# Substitutions in a nanobody directed at chorismate mutase

The target is chorismate mutase from Pseudomonadota.

Target sequence: MERLNATRELEKFRVTIDNLDAALIHLLAERFRCTDAVGELKAKSGLPPKDEGREARQFARARDLATASNADPAVVENILKAVIHEVVKKHERIAAENLSR

Starting nanobody, numbered sequentially along the chain: QVQLVESGGGLVQPGGSLRLSCVASGFTLTNSNIKFMGWFRQAPGKEREGLSLISLSSGGVTSYSDSVKGRFTISRDNAKNTVYLQMNSLKPEDTAVYYCVAIEYLGGRRTLYWGQGTQVTVSS

Co-folded model of the target and the binder:
């Protein structure tokens, strides 16, 4: 009885998480389309692939949003760091390909 | 003052290998406004052709032209302030002067610095 009830409760949470993951992945995909366009613009304009000042502002904003949303700011910042790391790698690749043509 | 000195060129038979070196001075690979280094080549009567670039960031992103992908490998040694091009499975079409390049981003400007070049000849 208690194990069956726990399994049913766990299943409800897993359905919610699956839906949230779908939304998160769609947001990431759209974010990457936008940052790919930024990467192309930077390459065309001779701007560097990484902008440390912009990154600092992004992290500060993310910490504030995490706090306002009752999420752990350190955890949110670590996740955003991973996203930005992948974006910078893509921007470096776009810049390198533009320079090699 | 940025300077790039290539070495390792020479005569090699088809199917052979060479390793080019580019020693940088006037900056360090790990602490500068130089964000990429790499290799171009120019055969007689042809425009220069970009071959490979490596990002000097910790990520070390690399790129290769389709003509050399799978045969050439770019790498760096920060301690020696040197970038390498390992060239395998060489073909007569690879005959050219090979140039090291460094790409600086400073003050809203992008500047390319070139070495003097090293001749690579692939012939039977």
């Amino acid at each position: 009885m208690e194990r069956l009830n726990a399994t049913r409760e766990l299943e409800k949470f897993r359905v919610t998480i699956d839906n949230l993951d779908a939304a998160l992945i769609h947001l990431l995909a759209e974010r990457f389309r936008c940052t790919d366009a930024v990467g192309e613009l930077k390459a065309k304009s001779g701007l560097p692939p990484k902008d440390e000042g912009r990154e600092a502002r992004q992290f500060a904003r993310a910490r504030d949003l995490a706090t306002a949303s009752n999420a752990d700011p350190a955890v949110v910042e670590n996740i955003l760091k991973a996203v930005i790391h992948e974006v910078v790698k893509k921007h470096e690749r776009i810049a390198a390909e533009n320079l090699s043509r | 003052q940025v300077q790039l000195v290539e070495s390792g060129g020479g005569l090699v038979q088809p199917g052979g290998s060479l390793r080019l070196s580019c020693v940088a001075s006037g900056f360090t690979l790990t602490n500068s406004n130089i964000k990429f280094m790499g290799w171009f080549r120019q055969a007689p009567g042809k425009e220069r052709e970009g071959l490979s670039l490596i990002s000097l960031s910790s990520g070390g992103v690399t790129s290769y032209s389709d003509s050399v992908k799978g045969r050439f490998t770019i790498s760096r040694d920060n301690a020696k302030n040197t970038v390498y091009l390992q060239m395998n499975s060489l073909k007569p079409e690879d005959t050219a002067v090979y140039y090291c390049v460094a790409i600086e981003y400073l003050g809203g400007r992008r500047t390319l610095y070139w070495g003097q070049g090293t001749q690579v000849t692939v012939s039977s």

All structures and outcomes here are computed rather than measured, with the effect of each substitution inferred from the predicted interface.

## CDR2 and the target helix around E92

Trial 1 makes V61Y in the binder's CDR2, and the variant comes out behind its parent, the starting design, in the prediction. In the parent, V61 rests against K89, E92 and R93 on a target helix. These residues have charged tips, but their hydrocarbon stems can support a small nonpolar side chain. The tyrosine variant has no reliably modelled placement on the target, so crowding by the ring is only a possible explanation.

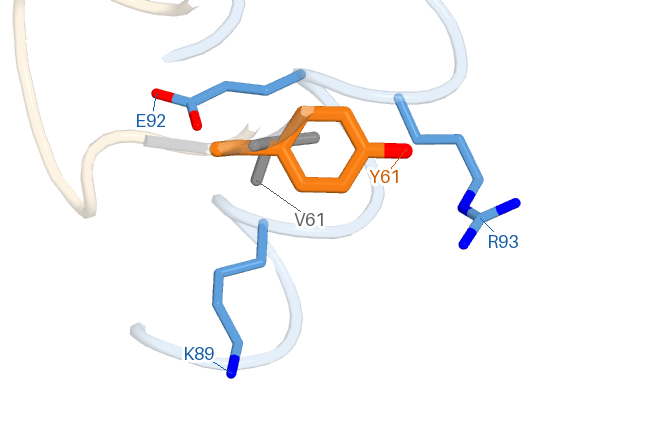
V61Y is shown with the old side chain in gray, the new one in orange, and target residues K89, E92 and R93 in blue. In every panel, a dashed line is a polar contact in that particular model; the text follows the consensus of the predictions, so the two can differ.

In trial 2, S55M in CDR2 falls far behind the parent. The serine forms a hydrogen bond with target E92, whereas the methionine variant cannot be positioned with confidence. Methionine removes the hydroxyl and adds a much longer side chain, and this trial alone cannot separate the two effects.

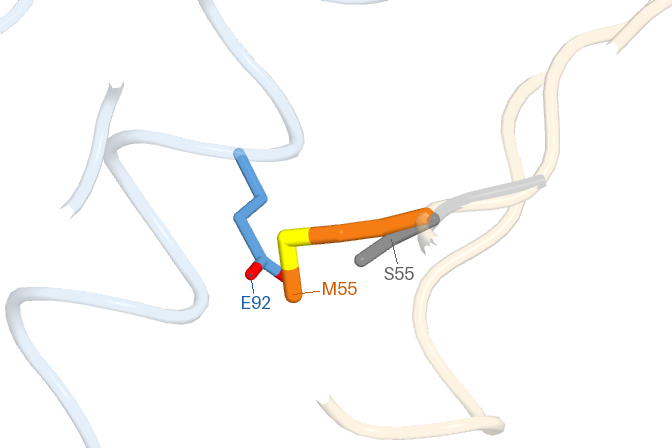
S55M is laid onto the parent's pose, beside target E92.

## CDR3 and the target loop from G46 to P49

Trial 3 tests Y105F in CDR3, which comes out behind in the prediction. Binder Y105 lies against G46, L47 and P48 in a target loop, where a flat ring suits the exposed backbone and proline. Phenylalanine keeps the ring and lacks only the hydroxyl, which suggests that the polar tip contributes. The variant's pose is too uncertain to show how.

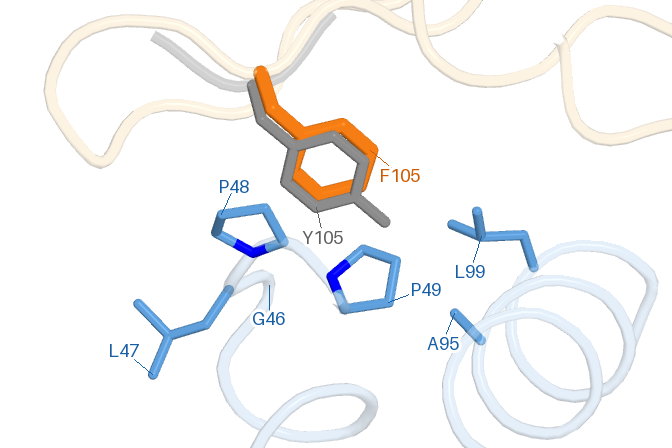
Y105F is shown with target residues G46 to P49, A95 and L99.

## CDR2 along the helix from K89 to L99

V61E, in trial 4, puts the design far behind the parent. The valine's contacts with target K89, E92 and R93 give way to an unresolved arrangement. Glutamate might seem a natural partner for the lysine and arginine, but it would also bring a negative charge close to E92 and replace a nonpolar contact surface. Either could contribute to the loss.

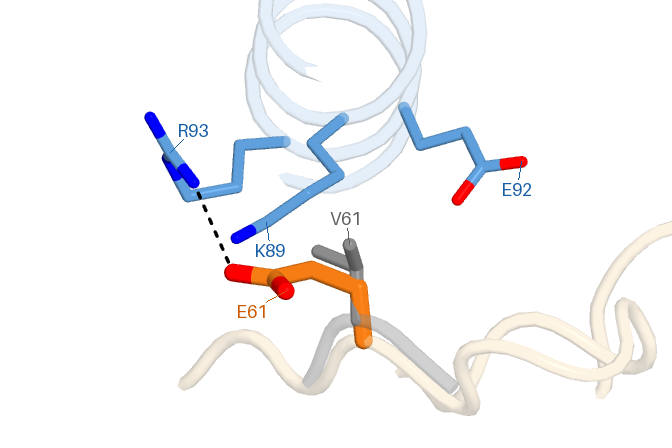
V61E is shown beside target K89, E92 and R93.

Trial 5 introduces L53S in CDR2, and the prediction places it far behind. Binder L53 covers target A96 and L99, a hydrophobic patch farther along the same helix. No dependable complex emerges with serine, which is probably too short and too polar to cover that patch.

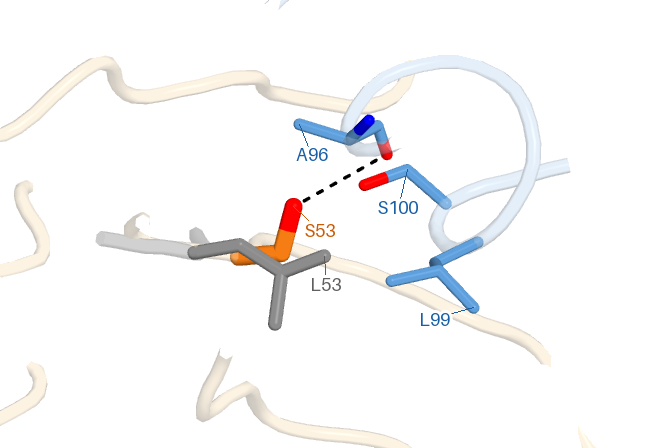
L53S is shown with target A96, L99 and S100.

## CDR3 near target A43

In trial 6, the CDR3 substitution R110W comes out far behind the parent. The arginine donates a hydrogen bond to the backbone of target A43 and lies against target G46 and L99. The tryptophan variant has no trustworthy pose. A rigid indole presumably cannot reproduce the long, flexible reach and polar end that let arginine make these contacts together.

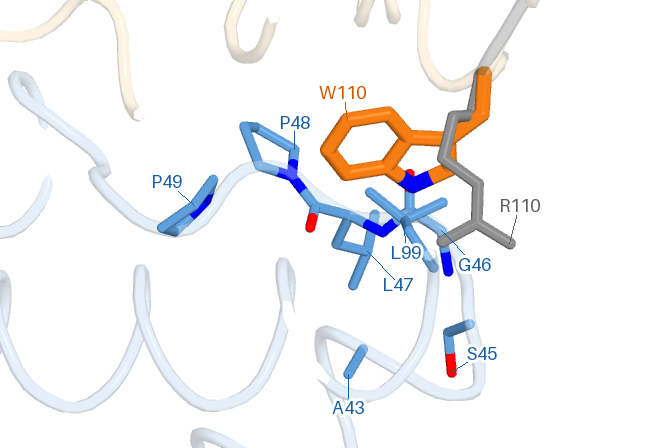
R110W is laid onto the parent's pose, with target residues including A43, G46 and L99.

## CDR2 beside target E92

Trial 7 makes S55A, which comes out level with the parent and is not carried forward. The hydrogen bond to target E92 disappears, but alanine still touches that residue. Read alongside S55M, this suggests that small size matters more at binder position 55 than the hydroxyl does. In the parent, binder S57 also hydrogen-bonds to E92, which may make the bond from S55 easier to spare.

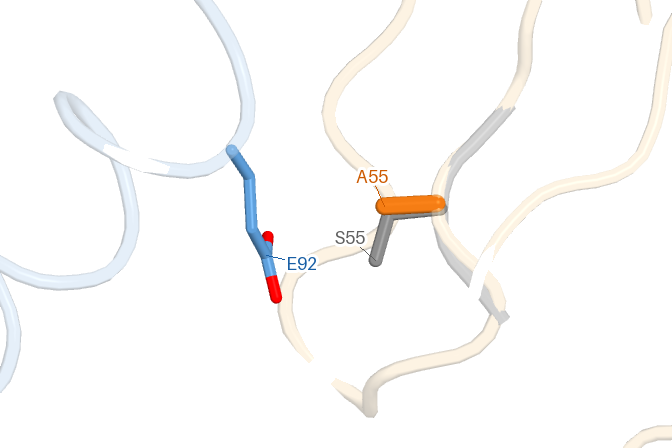
S55A is shown next to target E92.

With V61L in trial 8, the design drops far behind in the prediction. Valine's fit against target K89, E92 and R93 has no reliably modelled counterpart in the variant. Leucine is also nonpolar, so hydrophobicity alone appears insufficient. It is longer than valine and branches farther from the backbone, which points to a requirement for shape.

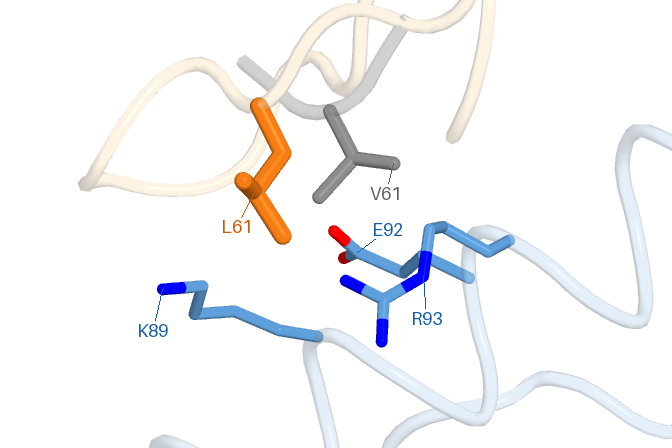
V61L is shown with target K89, E92 and R93.

## CDR3 and CDR2 around L99 and E92

Trial 9 makes L112M in CDR3, and the variant comes out ahead, becoming the new parent. Neither leucine nor methionine keeps a steady contact with the target, so the contacts do not explain the gain. An indirect effect on the conformation of CDR3 is possible.

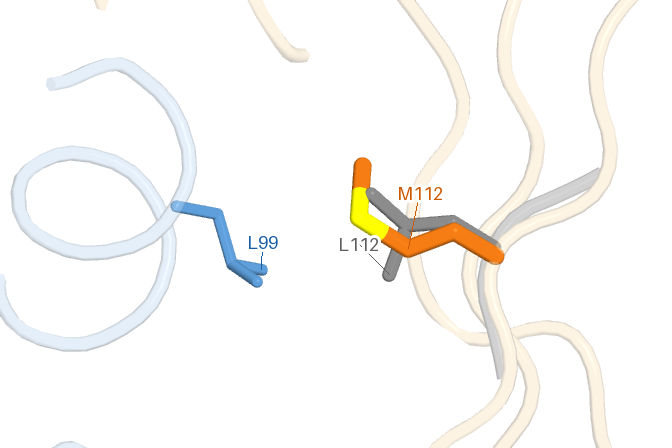
L112M is shown with target L99.

Trial 10 repeats S55A on the parent carrying L112M, and the two are about even in the prediction. Alanine again trades the hydrogen bond to target E92 for simple contact. A backbone-to-backbone hydrogen bond between binder framework residue G50 and target S100 is also lost, with no evident net cost. The parent keeps its serine.

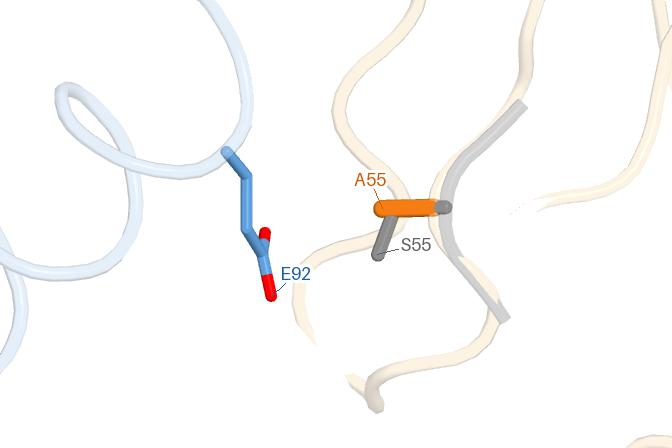
S55A, in the L112M background, is shown beside target E92.

In trial 11, I103V in CDR3 moves ahead of the parent and is carried forward with L112M. Both isoleucine and valine contact target L99, so that interaction survives the loss of a carbon. Elsewhere, binder Y105 gains a contact with target P49. The smaller side chain may let CDR3 settle more closely against the target loop.

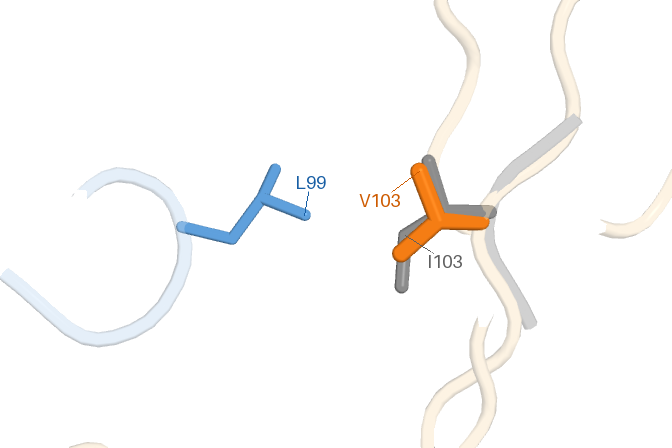
I103V is shown next to target L99.

## The target loop at P48 and P49

Trial 12 applies Y105F to the new parent, and it comes out behind. Tyrosine here spans target G46, L47, P48 and P49, while phenylalanine keeps the rest of that stretch but loses P49. The outcome agrees with trial 3 and suggests that the hydroxyl extends or orients the ring's contact with the loop.

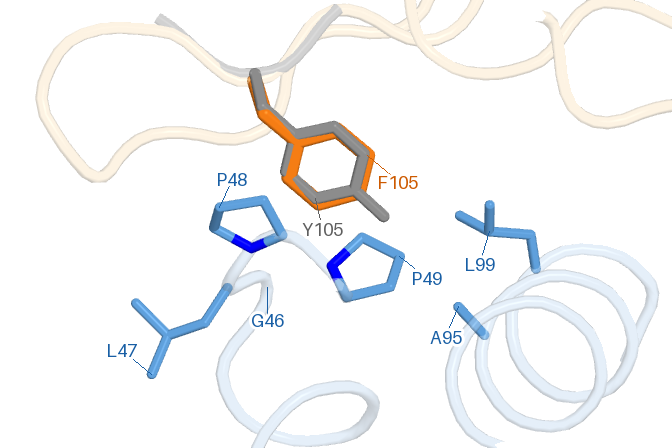
Y105F, in the L112M+I103V background, is shown with target G46 to P49, A95 and L99.

## CDR2 along the helix from H85 to R93

T62Q in CDR2, tested in trial 13, leaves the prediction essentially unchanged and is not retained. Threonine only grazes target R93, whereas the glutamine variant makes a backbone hydrogen bond with it. An added hydrogen bond in a model therefore need not improve the interface as a whole.

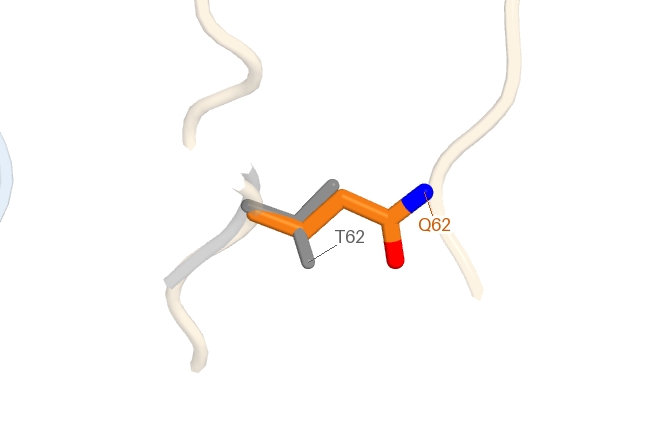
T62Q is shown with no target residue close enough to be drawn.

Trial 14 tests V61K, which lands far behind the parent. Valine sits against target K89, E92 and R93, and the lysine variant cannot be placed with any certainty. Repulsion from K89 and R93 may contribute, but tyrosine, glutamate and leucine also lose ground here. The common inference is that the site prefers valine's short, branched shape. Size alone does not set the penalty, since bulky tyrosine costs the least.

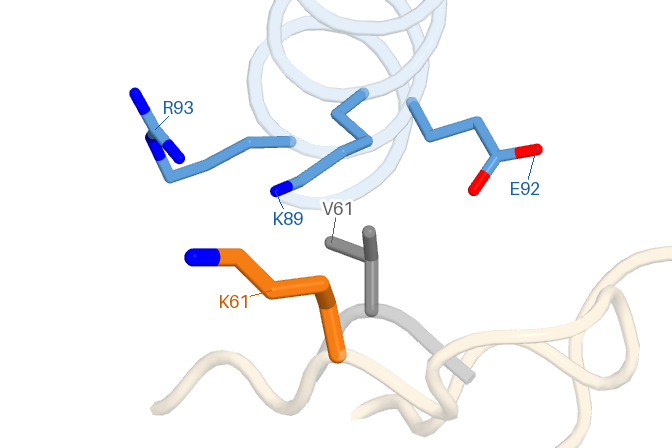
V61K is shown beside target K89, E92 and R93.

In trial 15, G59Y in CDR2 comes out ahead and joins L112M+I103V in the parent. Glycine has no lasting contact with the target, while tyrosine lies against target H85, V88 and K89, extending the interface along the helix. Binder T62 also gains a backbone hydrogen bond with target R93. The newly covered surface is the likelier source of the gain, since a similar bond accompanies no improvement in trial 13.

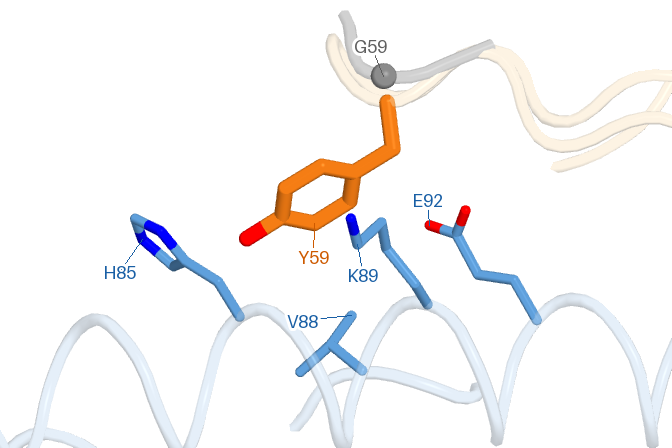
G59Y is shown with target H85, V88, K89 and E92.

## Aromatic residues near target P49

Trial 16 makes Y105W, and the variant trails the parent in the prediction. Tryptophan keeps the tyrosine's contacts with target G46 through P49 and adds a hydrogen bond to the G46 backbone. However, binder R110 loses its hydrogen bond to target A43, binder F36 loses contact with target P49, and binder S55 no longer fits closely against target E92. The larger ring appears to gain locally at the expense of the surrounding interface.

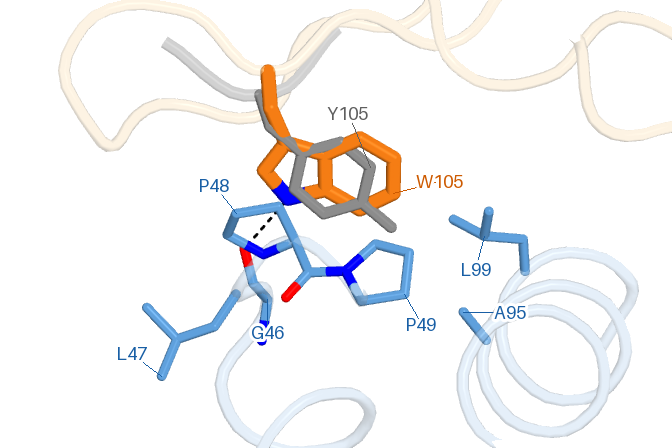
Y105W is shown with target G46 to P49, A95 and L99.

In trial 17, F36W in CDR1 comes out far behind. Phenylalanine bridges the target's loop and helix, touching P49, E92, A95, A96 and L99, whereas tryptophan loses P49 and A95. In CDR2, the close contacts of S55 with target E92 and of V61 with target K89 also disappear, as does the backbone hydrogen bond between T62 and target R93. The indole probably does not fit the space and shifts the binder on the helix.

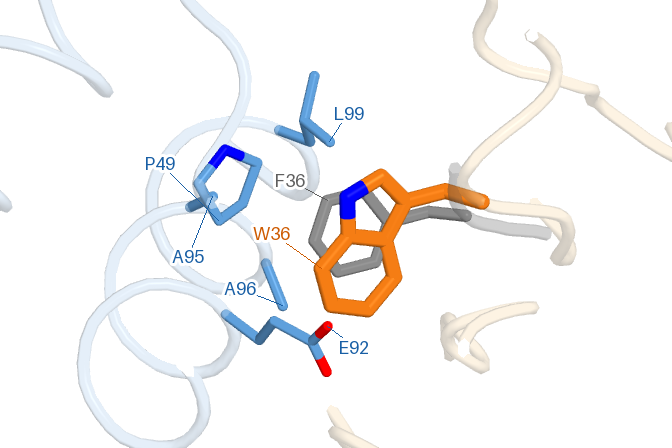
F36W is shown with target P49, E92, A95, A96 and L99.

## The whole interface

The best design of the series carries G59Y+I103V+L112M. It comes out far ahead of the starting design in the prediction, and its interface is modelled with moderate confidence.

Final sequence: QVQLVESGGGLVQPGGSLRLSCVASGFTLTNSNIKFMGWFRQAPGKEREGLSLISLSSYGVTSYSDSVKGRFTISRDNAKNTVYLQMNSLKPEDTAVYYCVAVEYLGGRRTMYWGQGTQVTVSS

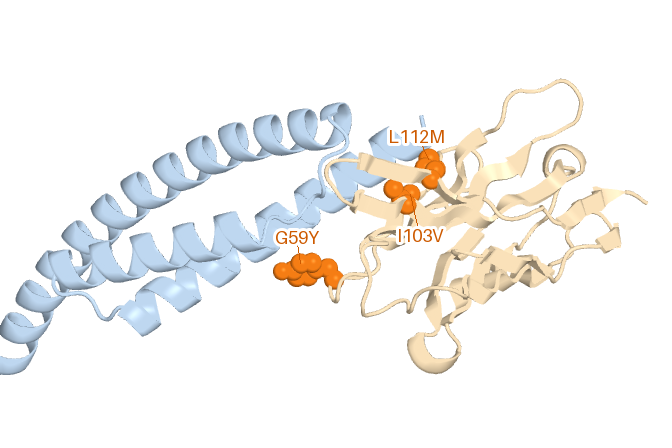
The final complex is shown with the target in pale blue, the binder in pale orange, and the side chains that differ from the start as orange spheres.

The predictions favor a binder that covers the target helix from H85 to L99 while also holding the loop from G46 to P49. Phenylalanine at binder position 36 links these surfaces, and leucine at 53 and valine at 103 supply nonpolar contact around target L99. On the loop side, the preferred residues are tyrosine at 105, with its hydroxyl, and arginine at 110, which reaches the backbone of target A43.

In CDR2, the predictions favor a small residue at 55, either serine or alanine, together with valine at 61 and tyrosine at 59 to cover target H85, V88 and K89. Binder S57 hydrogen-bonds to target E92, although no trial tests its importance. Position 62 accepts threonine or glutamine. In CDR3, methionine is preferred to leucine at 112 for reasons the contacts do not reveal.

The changes to avoid are tryptophan at binder positions 36, 105 or 110, phenylalanine at 105, a long side chain at 55, a small polar one at 53, and longer or charged replacements for V61. In this series, added bulk is favored at position 59, where it reaches uncovered target surface, and disfavored where the binder already fits closely.